Student: The target is a CinA C-terminal domain-containing protein from Bacteroidales: MNSDILHPLCQAIQERMLSRGLTLSTAESCTGGGMAAALTSVDGSSGYFQGGLVAYQNELKERFLGVSEADILRYDVVSRPVAEQMVRGACALFHTHCAIASTGYTGQGNGPIPQGTVWIAWGTGTEVHSVCLRGNEGREANAARAVAAALRHFKLWLEEKDSQCVMP

The starting binder is a nanobody: QVQLVESGGALVQPGGSLRLSCAASGFTNTGIIIRWYRQAPGKEREWVAGMYTKKGFTSYEDSVKGRFTISRDDARNTVYLQMNSLKPEDTAVYYCNVEDERSYWGQGTQVTVSS

Modelled complex:
Amino acid sequence: MNSDILHPLCQAIQERMLSRGLTLSTAESCTGGGMAAALTSVDGSSGYFQGGLVAYQNELKERFLGVSEADILRYDVVSRPVAEQMVRGACALFHTHCAIASTGYTGQGNGPIPQGTVWIAWGTGTEVHSVCLRGNEGREANAARAVAAALRHFKLWLEEKDSQCVMP
Amino acid sequence: QVQLVESGGALVQPGGSLRLSCAASGFTNTGIIIRWYRQAPGKEREWVAGMYTKKGFTSYEDSVKGRFTISRDDARNTVYLQMNSLKPEDTAVYYCNVEDERSYWGQGTQVTVSS
């Protein structure tokens, strides 16, 4: 993970969030706070970034983000349903328009879910998108890739909203 | 070293019962989730049941609800799956999974439901 790569992404996100009067939160697991750190590395980020939670244990995802225990048992904590619930939970917990979330196996996988598998999700309390990152480059690289991918997907999603809502 | 060994699989008649066991060894006391999966010939492995060990919350796949019960004996460090009213559709290799900081799997035990 390189701050030179992440900084332009976070600057672009910040410009769009501030211009639209929107707020953002994060719900991180395997990325360990890396998304929040990248977002707050840009001066002025307090104008849109409300806060983040590192929900590293399953219980914290359940208690603070409202993630379904039954879904964790059925689909695994590293899954689309869990990642999307983490977005909705962060929006509710922090009272933000948007959130970004991550849950994954950066170190060691779970049988059918190999190491390097990370679900990232982004959106609002009512519109959530997600993608599964695959491949294993080692614990640290897997986490760094997830941070970059999450921020890039969120940036692209914001750019789509700008083109849909407002003509220049 | 952590090991999980399933046992109790057998050939049974429809309507019969079996209790599967999963003996865990080398485990720390930080195991938080236990699950059973099954895999029928030519099919993908499917989730059957799960349990949070501390609070005892359980959840089951719809087709086994009311017939199967997941449980744990903490003193023996053993996980169970009680299977009642067995059907031919329950024929599969059954796998035990225990999640702690890591996820551990047994080798499976064969259950065959046939007349």
């Amino acid at each position: 993970m390189n701050s030179d790569i992440l900084h332009p992404l976070c600057q672009a996100i910040q410009e769009r969030m501030l211009s639209r009067g929107l707020t953002l939160s994060t719900a991180e697991s395997c990325t360990g706070g890396g998304m929040a750190a990248a977002l707050t590395s840009v001066d002025g980020s307090s104008g849109y970034f409300q806060g983040g939670l590192v929900a590293y244990q399953n219980e914290l995802k359940e208690r603070f983000l409202g993630v379904s225990e039954a879904d964790i048992l059925r689909y695994d904590v590293v899954s689309r349903p869990v990642a999307e619930q983490m977005v909705r939970g962060a929006c509710a917990l922090f009272h933000t328009h948007c959130a970004i979330a991550s849950t994954g196996y950066t170190g060691q996988g779970n049988g059918p879910i190999p190491q390097g598998t990370v679900w990232i999700a982004w959106g609002t309390g009512t519109e959530v998108h997600s993608v599964c990152l695959r491949g294993n480059e080692g614990r640290e690289a897997n986490a760094a890739r997830a941070v970059a991918a999450a921020l890039r997907h969120f940036k692209l999603w914001l750019e789509e909203k700008d083109s849909q809502c407002v003509m220049p | 070293q952590v090991q999980l060994v399933e046992s109790g699989g057998a050939l049974v008649q429809p309507g019969g019962s079996l209790r599967l066991s999963c003996a865990a060894s080398g485990f720390t006391n930080t195991g938080i989730i236990i699950r059973w999966y099954r895999q029928a010939p030519g099919k993908e492995r499917e989730w059957v049941a799960g349990m949070y060990t501390k609070k005892g919350f359980t959840s089951y796949e719809d087709s086994v609800k009311g017939r199967f019960t997941i449980s744990r004996d903490d003193a023996r460090n053993t996980v169970y799956l009680q299977m009642n009213s067995l059907k031919p559709e329950d024929t599969a290799v059954y796998y035990c999974n225990v999640e702690d900081e890591r996820s551990y799997w047994g080798q499976g035990t064969q259950v065959t439901v046939s007349s």

Every structure and change in binding here is a prediction, not a measurement.

Numbering sequentially along each chain, is there a gain, a loss or no change from the binder replacements I33->L, E99->L and R102->Y?

Tutor: A large predicted loss. In the parent sequence, our best so far, I33 rests against target L73, R102 lies against target Q108, and E99 sits near the like-charged target D76. Removing that acid looks helpful, but the candidate has no reliable pose to show what outweighs it.

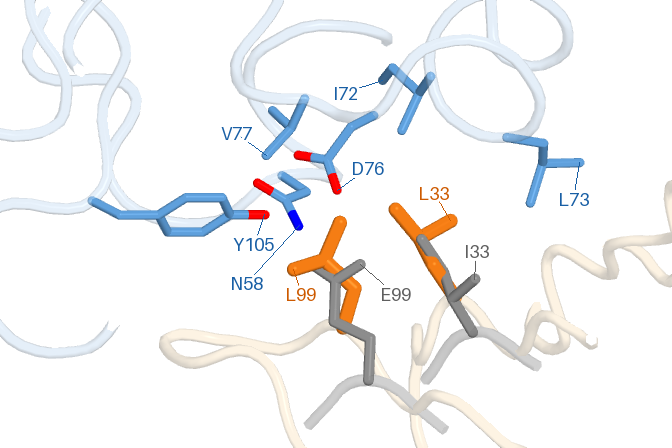
Binder E99->L and I33->L near target L73, D76 and Y105, with old side chains gray, new ones orange and target residues blue. Here and below, any dashes link polar atoms that lie close in one sampled model; the text counts only contacts that most of the models share.

Student: Good or bad for binding: G31->T, E99->Q and R102->L?

Tutor: Neither, by prediction, so the parent sequence stays. In CDR3, the neutral Q99 hydrogen-bonds to target Y105, while L102 keeps the contact with target Q108. Binder R35 gains a salt bridge to target D76, and position 31 makes no lasting contact either way. These favorable-looking contacts don't explain the flat result.

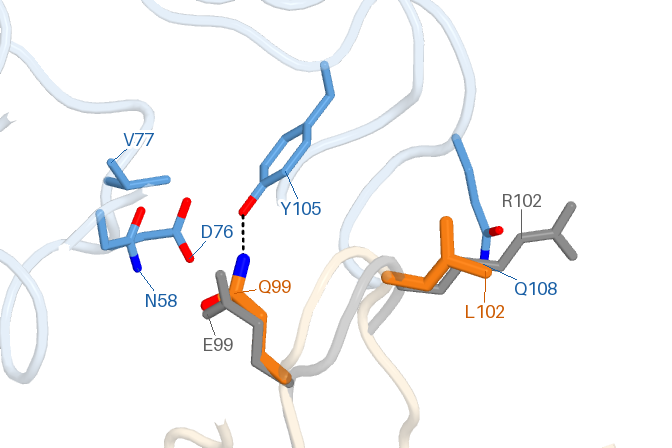
Binder E99->Q and R102->L near target D76, Y105 and Q108.

Student: Is the binder worse than the parent sequence after Y52->N, F57->P and S103->R?

Tutor: Yes, it is predicted to bind far worse. Y52 and F57 in CDR2 both cover the target's helical residues E69 and L73. Y52 also hydrogen-bonds to target E62, and S103 to target N110. No convincing complex emerges, plausibly because losing both rings removes much of the packing surface.

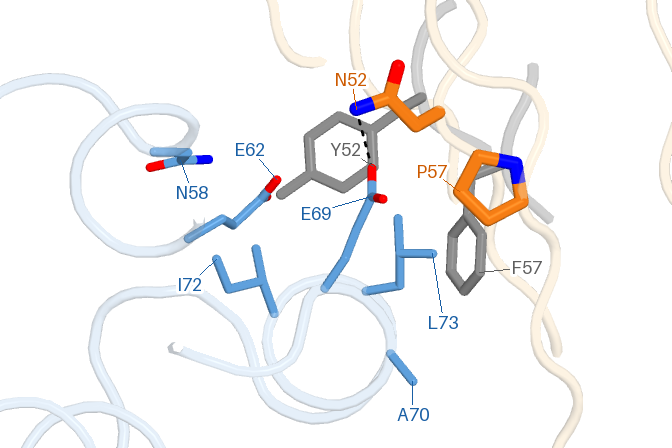
Binder Y52->N and F57->P near target E62, E69, A70 and L73.

Student: What happens to binding with G31->N, K55->S and R102->L?

Tutor: It is expected to go down. K55 in CDR2 forms salt bridges with target E62 and E69, whereas the short, neutral serine only grazes E69. N31 just brushes target E59, and L102 still meets target Q108. Lost charge pairing is the likeliest cause, though it isn't isolated.

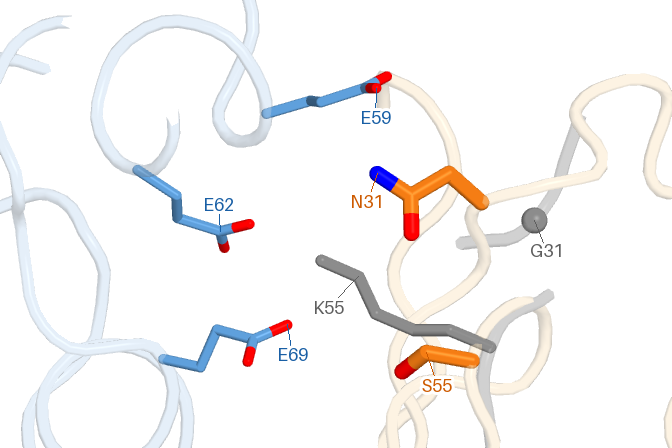
Binder K55->S and G31->N near target E59, E62 and E69.

Student: What do R35->N, G50->I and Y52->W do to affinity?

Tutor: They sharply lower predicted affinity. R35 in CDR1 hydrogen-bonds to the backbone of target I72 and L73, and asparagine may be too short to reach. The other replacements add bulk beside target L73 and could crowd it, but there is no dependable pose to check.

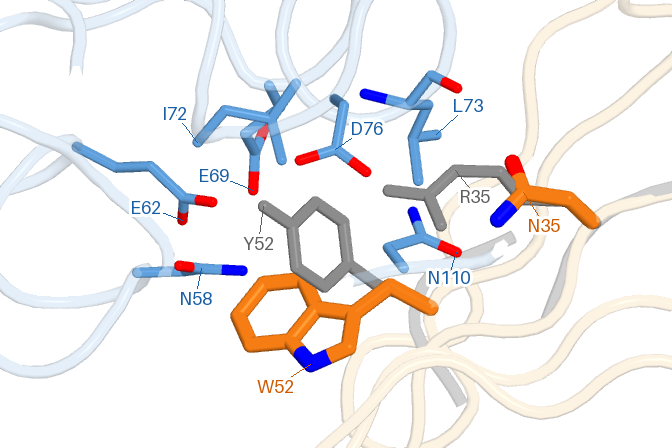
Binder Y52->W and R35->N laid onto the parent's pose, near target E62, I72 and L73.

Student: Are R35->P, Y52->L and F57->I expected to enhance or reduce affinity?

Tutor: They are expected to reduce it greatly. Proline cannot supply R35's hydrogen bonds to the target backbone, and the candidate finds no clear binding position. Leucine and isoleucine are hydrophobic, but may fit around target L73 less well than flat rings.

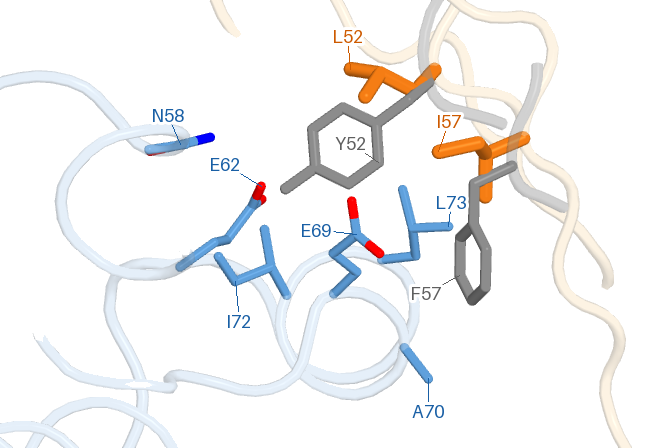
Binder Y52->L and F57->I laid onto the parent's pose, near target E69, A70 and L73.

Student: Gain, loss or no change from Y52->L, F57->N and R102->F?

Tutor: A large computed loss. R35 survives this time, but both rings over target E69 and L73 go, as does the arginine beside target Q108. The candidate cannot be placed reliably, which again suggests that the aromatic pair matters.

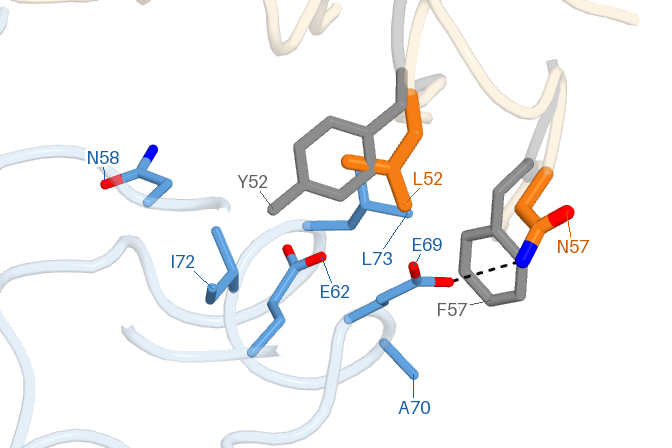
Binder Y52->L and F57->N near target E69, A70 and L73.

Student: Good or bad for binding: G31->T, Y52->F and S103->A?

Tutor: Good, by prediction, and this candidate becomes the parent sequence. Lacking the hydroxyl, F52 gives up the hydrogen bond to target E62, but keeps its packing against target E69 and L73 and adds I72. A103 rests against target N110 instead of hydrogen-bonding to it, and T31 has no stable contact. Better nonpolar packing may outweigh hydrogen bonds that must compete with water, though no single replacement can take the credit.

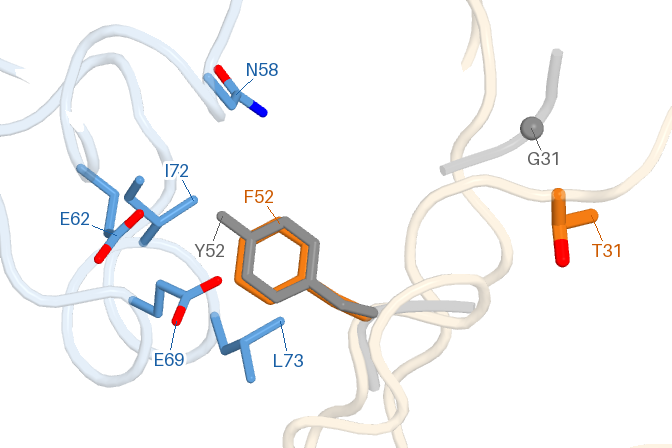
Binder Y52->F and G31->T, shown with target E62, E69, I72 and L73.

Student: Is the binder worse than this new parent sequence after G50->W, K55->V and S59->F?

Tutor: Yes, its modelled binding is far worse. G50 lies at the edge of target L73 and S59 sits against target A70, so large rings may not fit. Valine also cannot form K55's salt bridges. With no trustworthy pose, both explanations remain inferences.

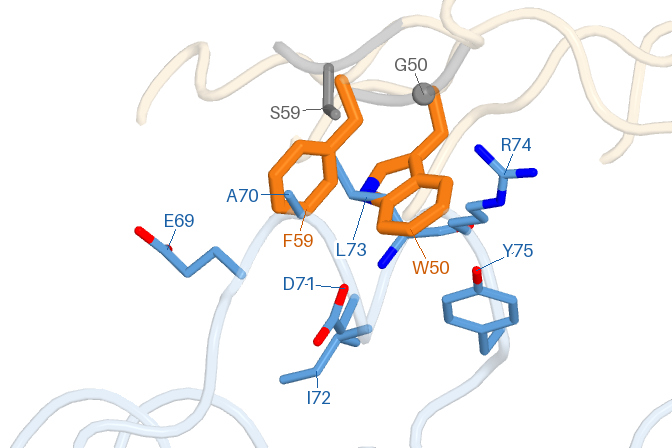
Binder S59->F and G50->W laid onto the parent's pose, near target A70, L73 and R74.

Student: What happens to binding with I33->V, F57->Y and S59->V?

Tutor: It is predicted to fall steeply. The shorter V33 only skims target L73 and N58, where I33 packs against L73. Y57 keeps phenylalanine's contacts with target E69, A70 and L73, and V59 touches L73 as well as A70. Looser packing at binder position 33 may contribute, but the contacts don't explain so large a drop.

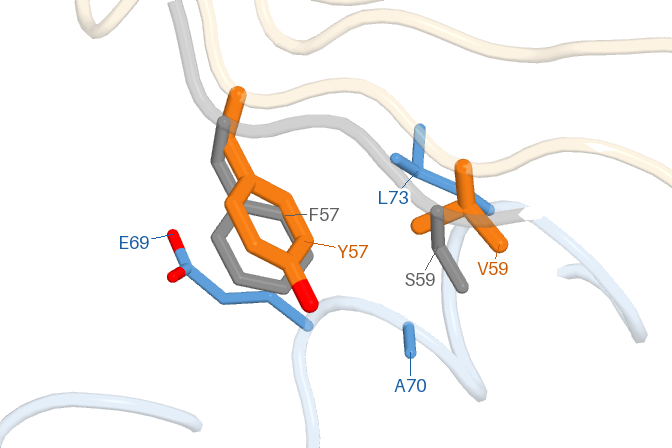
Binder F57->Y and S59->V near target E69, A70 and L73.

Student: What do R35->Y, F57->I and S59->M do to affinity?

Tutor: They lower computed affinity a great deal. The binder loses the arginine that holds the target backbone and a ring over target L73, and gains a longer side chain beside target A70. Any of these could hurt, and the new contacts are too uncertain to read.

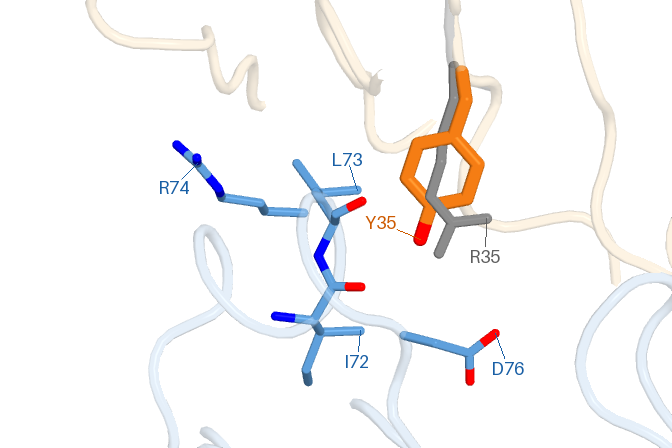
Binder R35->Y laid onto the parent's pose, near target I72, L73, R74 and D76.

Student: Are E99->Q, D100->G and E101->D expected to enhance or reduce affinity?

Tutor: They are expected to enhance it, and all three join the parent sequence. Q99 removes a negative charge near target D76 and hydrogen-bonds to target Y105. Position 100 has no lasting contact before or after, while D101 now grazes target Q108. Less repulsion is a plausible reason, but the earlier candidate with E99->Q shows no gain, so the accompanying replacements or the different parent probably matter too.

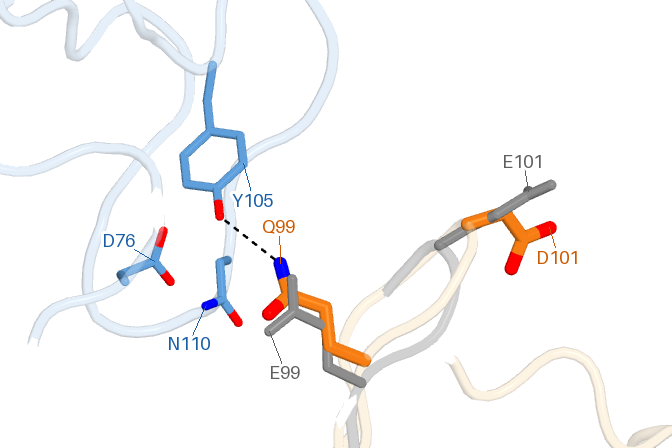
Binder E99->Q and E101->D near target D76, Y105 and N110.

Student: Gain, loss or no change from G50->F, M51->Y and F52->K?

Tutor: A heavy predicted loss. G50 and M51 only brush target L73, while F52 covers target E69, I72 and L73. No settled pose remains, perhaps because two new rings crowd CDR2 and lysine brings a charge to a largely nonpolar contact.

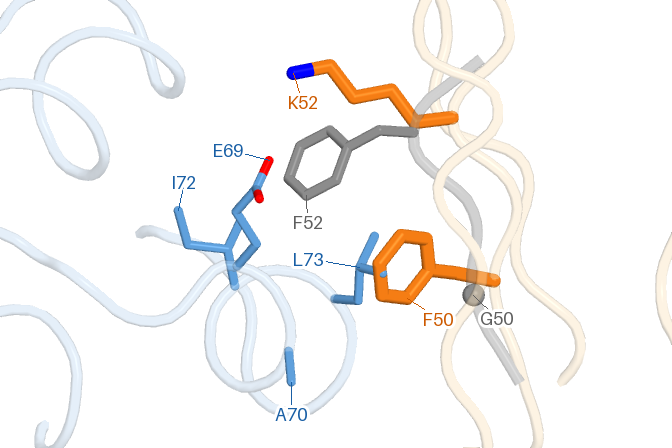
Binder F52->K and G50->F laid onto the parent's pose, near target E69, I72 and L73.

Student: Good or bad for binding: G50->P, F52->E and R102->L?

Tutor: Very bad, by prediction. Glutamate would put an acid beside target E69 in place of a packing ring, and proline may distort CDR2, though the pose is too uncertain to tell. R102->L is less suspect, since it also appears in a candidate that holds steady.

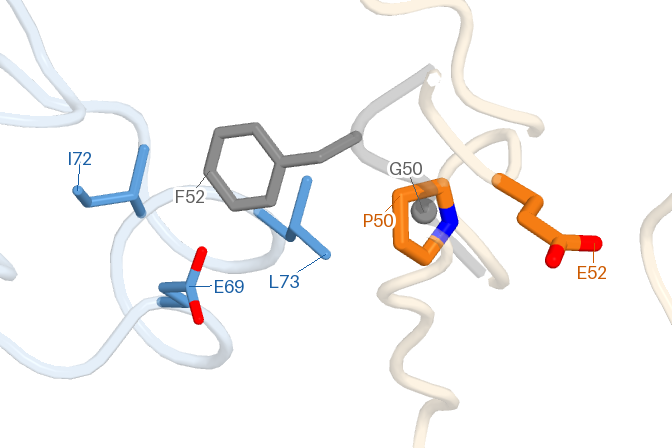
Binder F52->E and G50->P laid onto the parent's pose, near target E69, I72 and L73.

Student: Is the binder worse than the parent sequence after R35->E, F52->Y and Q99->N?

Tutor: Yes, it is predicted to bind far worse, with no credible pose. Glutamate cannot donate R35's hydrogen bonds and may repel target D76, while the shorter N99 may miss target Y105. The starting binder accommodates Y52, so the charge reversal is the stronger suspect.

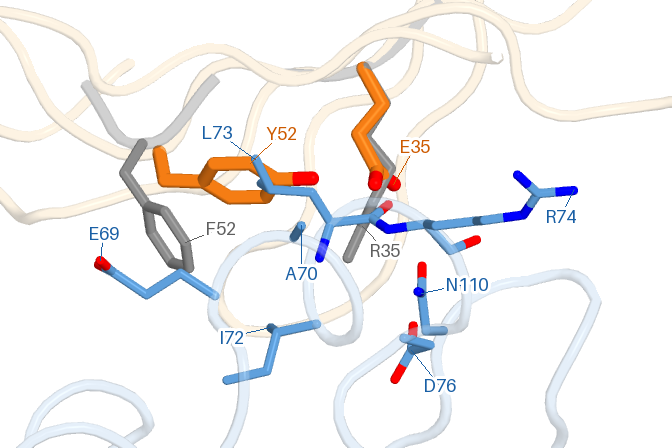
Binder F52->Y and R35->E laid onto the parent's pose, near target I72, L73 and D76.

Student: Which sequence comes out best overall?

Tutor: The one carrying G31->T, Y52->F, E99->Q, D100->G, E101->D and S103->A: QVQLVESGGALVQPGGSLRLSCAASGFTNTTIIIRWYRQAPGKEREWVAGMFTKKGFTSYEDSVKGRFTISRDDARNTVYLQMNSLKPEDTAVYYCNVQGDRAYWGQGTQVTVSS

It is predicted to bind far better than the start, with moderate confidence in the modelled interface.

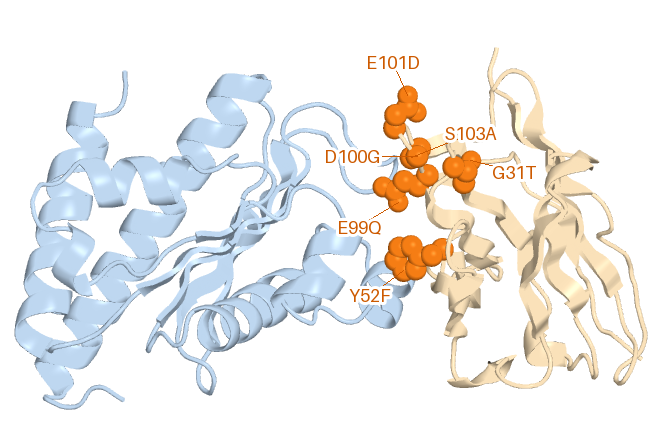
The final complex, with the target pale blue, the binder pale orange and side chains that differ from the start as orange spheres.

Student: What does this target want from a binder?

Tutor: The predictions favor a close hydrophobic fit around target L73, supplied by binder I33, W47, F52 and F57. Binder R35 and W47 add hydrogen bonds to the target backbone, and the positive K55 pairs with target E69. In CDR3, they favor a neutral, polar Q99 near target D76 and Y105. Alongside it, binder R102, A103 and framework W105 rest against target loop residues Q108, N110 and P112, respectively.

They disfavor replacing binder R35, losing the rings at 52 and 57 or the charge at 55, and putting bulky residues at 50 and 59. Because the replacements come in groups, each of these preferences is an inference from combinations.